# Fitting a minibinder to a strand and helix of a RidA family protein

An exposed β-strand offers backbone hydrogen bonds to any strand that can lie alongside it, but a binder must also suit the side chains around it. On this target, a RidA family protein from Bacteroidota, that meant accommodating aromatic rings, a lysine-bearing helix and charged loops together.

Target sequence: MIRQIKQAALIAVCVLAAYSCNRQAPKAPAATAPEKPEYFLLRPELEKMYGYTQAVRVGNIVKIGGVISIDDKGNLTGKGDYGQQLVNVYASLEKVLKYYGCTFDDVVLENIYTTSMAELQKNAAYRQKIYTHHFPTGSWIGVKELGLPDAMVEIELEALISKEQ

Starting 89-residue minibinder: DLADRIDFDDNDVTVRLTREELRRLRDAARDARDGLTVVVEVDADGDGDLDPLELMLDVDPDDDVLDGDAFVRRDGIVVYYRLRLELED

Predicted complex (target, then binder):
């Protein structure tokens, strides 16, 4: 296996070198510097206090870190009410998407972390109001606890920006 | 001037509007297909440099209320603010 991988890699290198010697390679697009990340702070004082950034844009991809149901001071909202926490989480995610001209239809990845799979399944129909055309790829993952007492659900997203900003 | 009537407090930004300004913005936001974005240059962090404040406004079709969200971009960082629109006497 290792010998076959090394032999295949060597053959590919020799072919590319010979190709370069005998023909002008297609002119590659001018190399651009890697796009710098643009950070998005949803709750800047909270994010500074706990050492995280809510979202980042790299190129045409927005990555939104896990959101839980909290207010701007980091107090849990919707205590004991899974459905309300789910609503609050999607409302926060939407604020990030809105800035980048995205809707939930632009989301390509959704991961849900839940302290109760039964509660997630009971409340999952709400997501049909969120994703009205196509559901993203992603996972539902049960966890023992989240980063704040009484937090029941945490959602992270990735969205694709199809409109130029 | 609108910039003189914009105040930042924690995670909130308050924009005080005259009755005429409110009416004009509501009409413009109602007519916009994808919502209305208004840009005002502000000194959001008090450092003397002006940064763009983007107000992304919409109108609730049920009660005709103007509302929206606010964002400031500076040096590769975007900050969300909860927008509060207030009537100036």
């Amino acid at each position: 296996m290792i010998r076959q991988i090394k032999q295949a890699a060597l053959i590919a290198v020799c072919v590319l070198a010979a190709y370069s010697c005998n023909r002008q390679a297609p002119k590659a697009p001018a190399a651009t510097a890697p796009e710098k990340p643009e950070y998005f702070l949803l709750r800047p004082e909270l994010e500074k206090m706990y050492g995280y950034t809510q979202a980042v844009r790299v190129g045409n991809i927005v990555k939104i870190g896990g959101v839980i149901s909290i207010d701007d001071k980091g107090n849990l909202t919707g205590k004991g009410d899974y459905g309300q926490q789910l609503v609050n989480v999607y409302a926060s995610l939407e604020k990030v998407l809105k800035y980048y001209g995205c809707t939930f239809d632009d989301v390509v990845l959704e991961n849900i972390y839940t302290t109760s799979m039964a509660e997630l399944q009971k409340n999952a129909a709400y997501r049909q109001k969120i994703y009205t055309h196509h559901f993203p790829t992603g996972s539902w993952i049960g966890v023992k606890e989240l980063g704040l007492p009484d937090a029941m659900v945490e959602i992270e997203l990735e969205a694709l920006i199809s409109k130029e900003q | 001037d609108l910039a003189d009537r914009i105040d930042f407090d924690d995670n909130d930004v308050t924009v005080r509007l005259t009755r005429e300004e409110l009416r004009r913005l509501r009409d413009a936001a109602r007519d916009a297909r994808d919502g209305l974005t208004v840009v005002v240059e502000v000194d959001a962090d008090g450092d003397g440099d002006l940064d763009p404040l983007e107000l992304m406004l919409d109108v609730d079709p049920d009660d005709d209320v103007l509302d929206g969200d606010a964002f400031v971009r500076r040096d590769g960082i975007v900050v969300y603010y909860r927008l509060r629109l207030e009537l100036e006497d």

All structures and binding effects described here were computed, and only experiments could confirm them.

Initially, binder residues Gly76, Val78 and Tyr80 paired with the backbone of target Tyr39 and Leu41. Binder Phe71 lay against target Phe40 and Tyr99, while binder Met56, Asp58 and Asp69 surrounded target Lys98. Each round edited the binder and compared it with the incumbent, the best design so far.

## The face opposite the helix

Round 1, Phe71→Met/Arg73→Lys, was predicted to diminish binding greatly. Phe71 had packed against target Phe40 and Tyr99, and Arg73, on the same strand, had formed a salt bridge with target Glu38 and a hydrogen bond to Tyr99. The variant could not be placed reliably, and neither edit could be blamed individually.

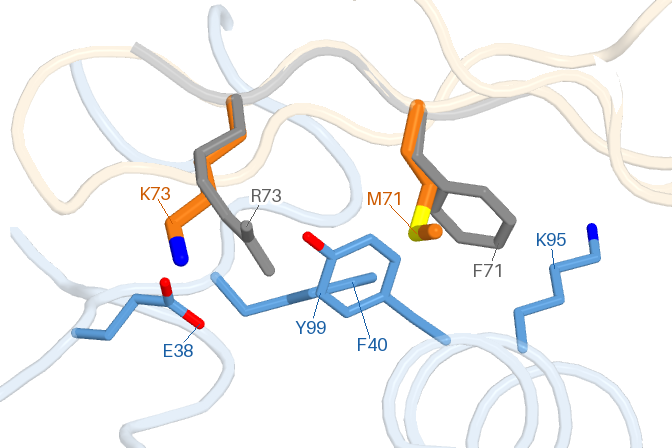
Phe71→Met/Arg73→Lys near target Glu38, Phe40, Lys95 and Tyr99, with old side chains gray, new ones orange and target residues blue. Dashes in these pictures mark polar contacts in a single prediction; the text counts only contacts that most of the models share.

In round 2, Glu54→Ser/Gly68→Lys underperformed badly in silico. The original strand residues had only grazed target Tyr99 and Lys98, respectively, yet no convincing complex emerged. A lysine near Lys98 might have been repelled, but such faint contacts explained little.

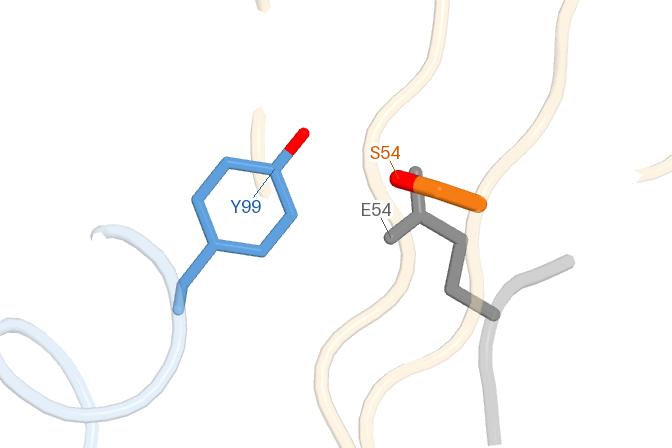
Glu54→Ser beside target Tyr99.

Arg73→Leu gave a predicted loss in round 3. The binder shifted, and leucine merely brushed target Glu38. Lacking charge and side-chain hydrogen-bond donors, it could replace neither of arginine's polar interactions.

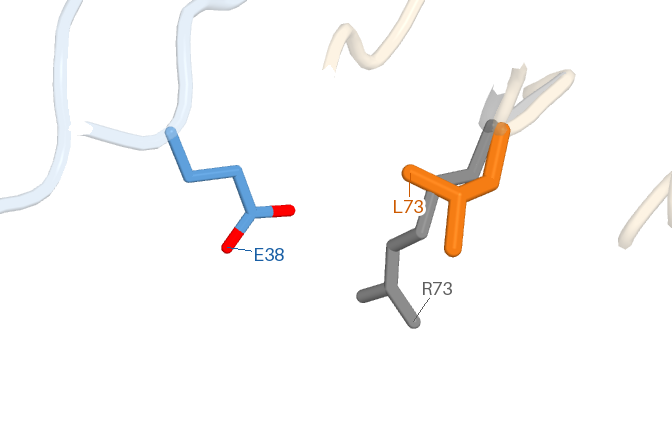
Arg73→Leu beside target Glu38.

Round 4, Phe71→Tyr/Val78→Ile, outperformed the starting design in silico and became the incumbent. Tyr71 kept the packing against target Phe40 and Tyr99 and added a hydrogen bond to the backbone of target Lys95, an interaction open to its hydroxyl group. Ile78 reproduced valine's strand pairing and its contacts with target Glu38, Phe40 and Tyr99. This round alone could not apportion the credit.

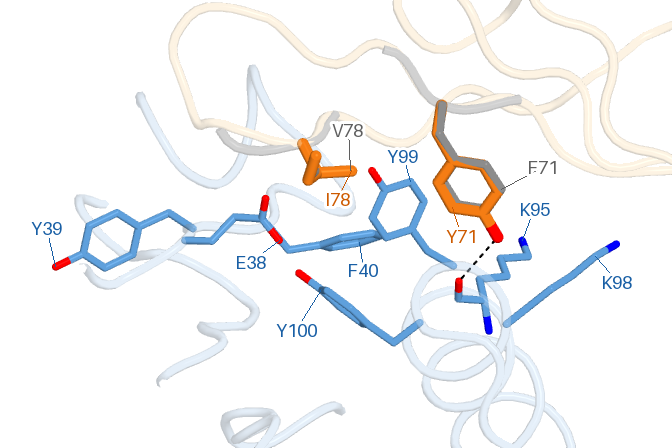
Phe71→Tyr/Val78→Ile among target Glu38, Tyr39, Phe40, Lys95, Lys98, Tyr99 and Tyr100.

Tyr71→Trp, in round 5, brought a large predicted loss. Tryptophan still met target Tyr99 but gave up the Phe40 contact and the bond to Lys95. Binder Met56 and Asp58 also lost their polar bonds to target Lys98, suggesting that the larger ring disturbed its neighbors.

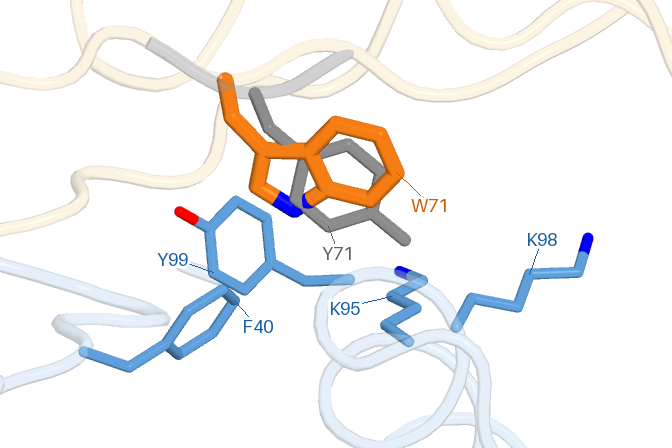
Tyr71→Trp with target Phe40, Lys95, Lys98 and Tyr99.

Round 6 introduced Asp58→Trp/Asp69→Trp, which fell far below the incumbent in silico. Both aspartates, on neighboring strands, had formed salt bridges with target Lys98. In the shifted complex, Trp69 lay against target Glu94, Lys95 and Lys98, Trp58 scarcely reached Lys98, and binder Met56 lost its backbone hydrogen bond. Added bulk apparently could not make up for the missing charge pairs.

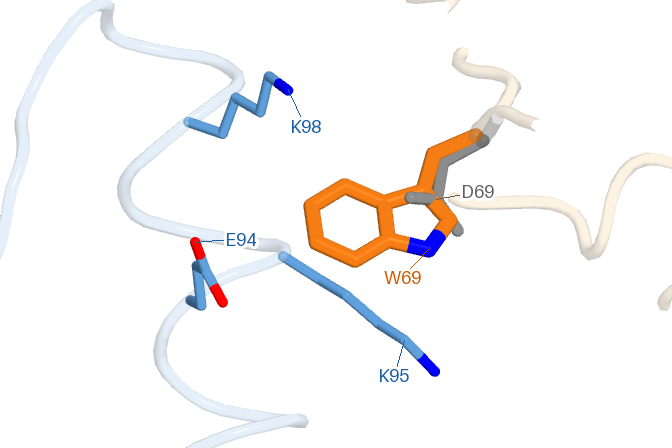
Asp69→Trp against target Glu94, Lys95 and Lys98.

## The pairing strand and its neighbors

Val79→Ile left predicted binding essentially unchanged in round 7 and was not kept. Although the binder moved, both side chains rested on target Leu41 and Pro44, so the extra carbon seemed to add little.

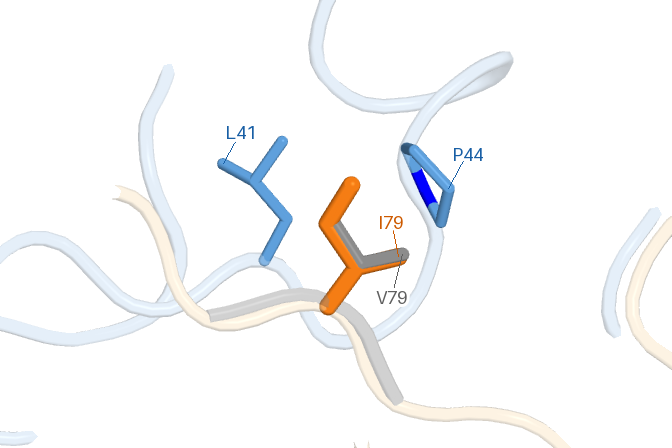
Val79→Ile against target Leu41 and Pro44.

In round 8, Met56→Phe/Arg73→Tyr was predicted to diminish binding. The binder shifted, and Phe56 retained packing against target Lys98 and Tyr99 without methionine's backbone hydrogen bond to Lys98. Tyr73 only skimmed target Glu38 and Tyr99, where arginine had bonded to Tyr99. Either missing bond could have mattered.

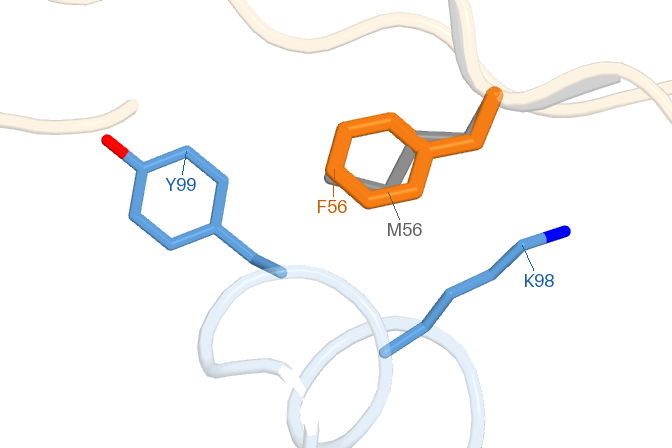
Met56→Phe beside target Lys98 and Tyr99.

Gly68→Phe/Tyr71→Glu produced a steep predicted loss in round 9. No dependable binding arrangement remained. Glutamate removed the ring that had met target Phe40 and Tyr99, while phenylalanine added bulk near target Lys98, and their effects could not be separated.

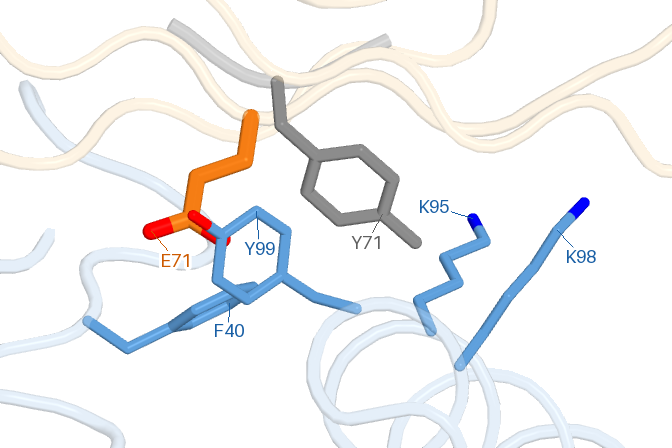
Tyr71→Glu near target Phe40, Lys95, Lys98 and Tyr99.

Round 10, Tyr71→Arg alone, also underperformed severely in silico. Again the binder found no reliable placement. Arginine can donate hydrogen bonds, but a flexible cation was probably a poor substitute for a ring lying against target Phe40 and Tyr99, close to the helix's lysines.

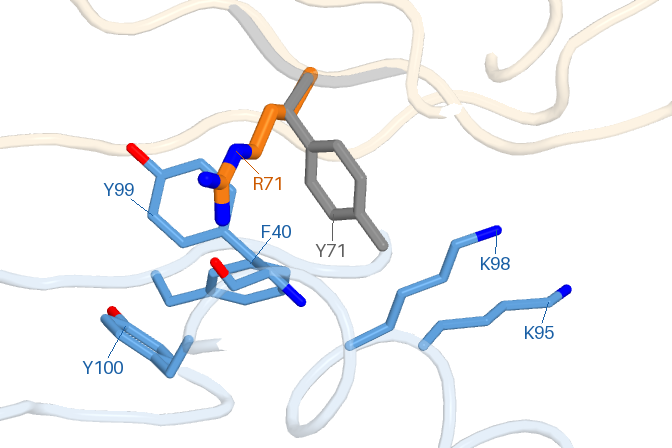
Tyr71→Arg near target Phe40, Lys95, Lys98, Tyr99 and Tyr100.

The reversion Ile78→Val made no appreciable predicted difference in round 11, and the incumbent kept Ile78. Despite a shift, valine made the same contacts with target residues 38 to 41 and Tyr99. This pointed to Tyr71 as the source of the gain in round 4.

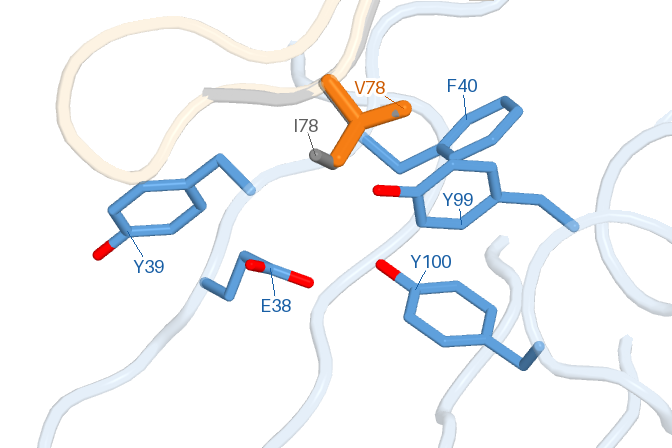
Ile78→Val with target Glu38, Tyr39, Phe40, Tyr99 and Tyr100.

## Where the sheet meets Lys98 and Tyr99

Met56→Gln, in round 12, was predicted to diminish binding sharply. Methionine had packed against target Lys98 and Tyr99 and bonded to Lys98 through its backbone, whereas glutamine hardly reached Tyr99. As the binder moved, its Tyr71 lost the bond to target Lys95 and its Ile77 left target Leu41. Glutamine has a similar length, so its polarity was a likely cause.

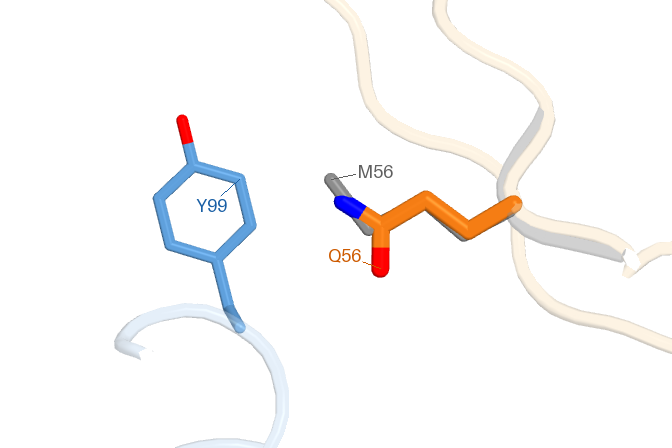
Met56→Gln beside target Tyr99.

Round 13 combined Met56→Phe/Tyr71→Trp, for a large predicted loss. In the shifted complex, Phe56 made no lasting target contact, and Trp71 met target Phe40 and Tyr99 without bonding to Lys95. Binder Asp58 also lost its salt bridge to target Lys98. Phe56 thus failed to rescue the tryptophan of round 5.

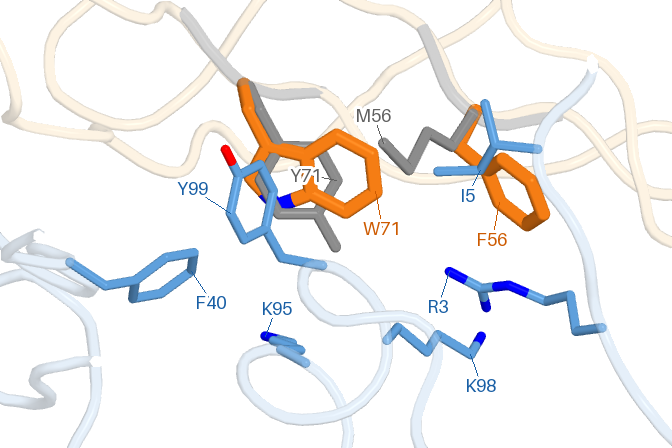
Met56→Phe/Tyr71→Trp with target Arg3, Ile5, Phe40, Lys95, Lys98 and Tyr99.

In round 14, Ile78→Thr/Val79→Leu greatly underperformed the incumbent in silico. Thr78 preserved the strand pairing and added a hydrogen bond to target Tyr99 but lost the packing against Glu38, while Leu79 still met target Leu41 and Pro44. The binder moved, bringing its Asn11 onto target Arg43 and its Tyr81 onto Pro44, but Met56 lost its hold on target Lys98 and Tyr99. The new contacts apparently did not compensate.

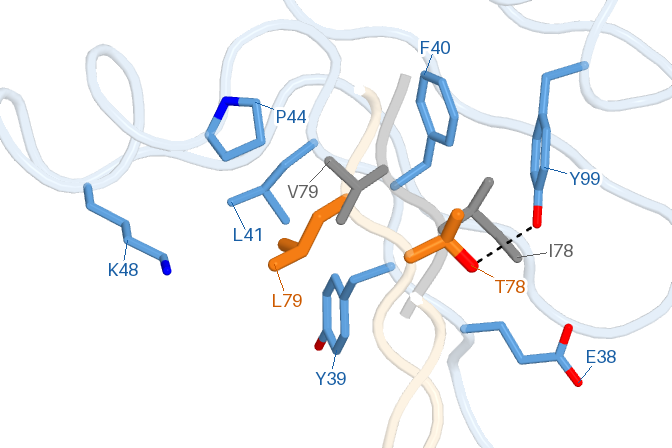
Ile78→Thr/Val79→Leu with target Glu38, Tyr39, Phe40, Leu41, Pro44, Lys48 and Tyr99.

## The periphery

Arg82→Asn was predicted to boost binding in round 15 and was carried into the new incumbent. On the pairing strand, a salt bridge with target Asp72 became a hydrogen bond, and the binder shifted. That exchange did not itself explain the gain, although the shorter, neutral side chain may have allowed a better overall fit.

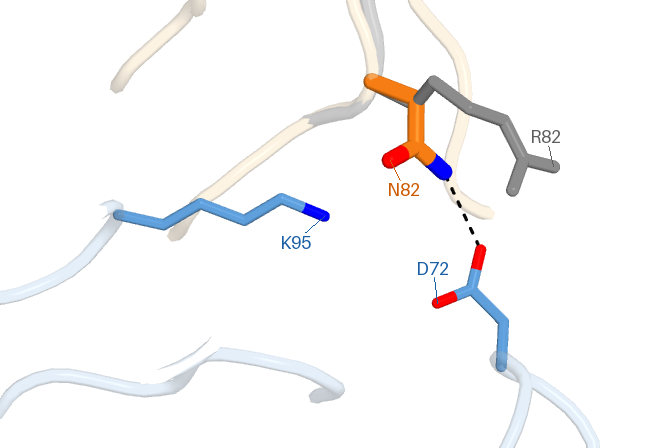
Arg82→Asn with target Asp72 and Lys95.

Round 16, Asp1→Glu, was about neutral in silico and was not retained. Neither residue at the binder's N-terminus made a persistent target contact.

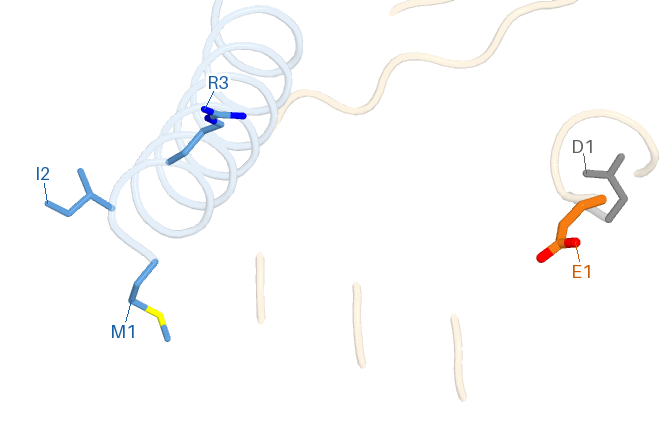
Asp1→Glu with target Met1, Ile2 and Arg3.

## What the site asks of a binder

The best design carried Phe71→Tyr/Val78→Ile/Arg82→Asn. It far outperformed the starting design in silico, with a confidently modelled interface.

Final sequence: DLADRIDFDDNDVTVRLTREELRRLRDAARDARDGLTVVVEVDADGDGDLDPLELMLDVDPDDDVLDGDAYVRRDGIIVYYNLRLELED

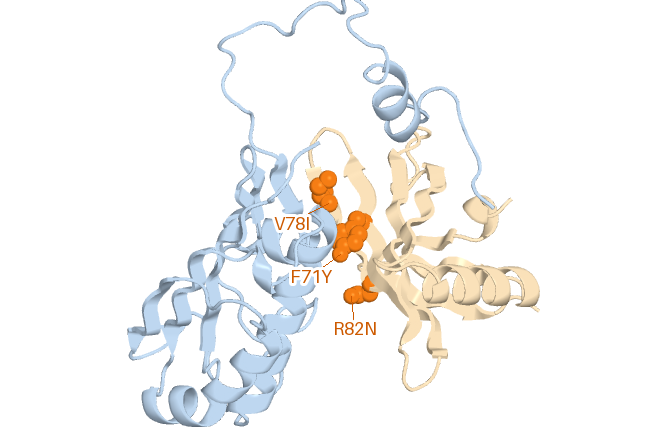
The final complex, with the target pale blue, the binder pale orange and side chains that differ from the start as orange spheres.

The predictions favored a binder strand paired with target Tyr39 and Leu41, carrying valine or isoleucine at positions 78 and 79. Beside it, they favored tyrosine at binder position 71, whose ring met target Phe40 and Tyr99 while its hydroxyl could reach the backbone of Lys95. Target Lys98 was best served by binder Met56 for nonpolar packing, with Asp58 and Asp69 for opposing charge, although the aspartates were only replaced together. Arginine was preferred at binder position 73, bonding to target Tyr99, and asparagine at position 82, facing target Asp72.

The predictions argued against tryptophan or charge at position 71, glutamine at 56, leucine at 73, and trading both aspartates for bulky rings. New contacts did not pay off in variants that loosened the existing hold on target Lys98.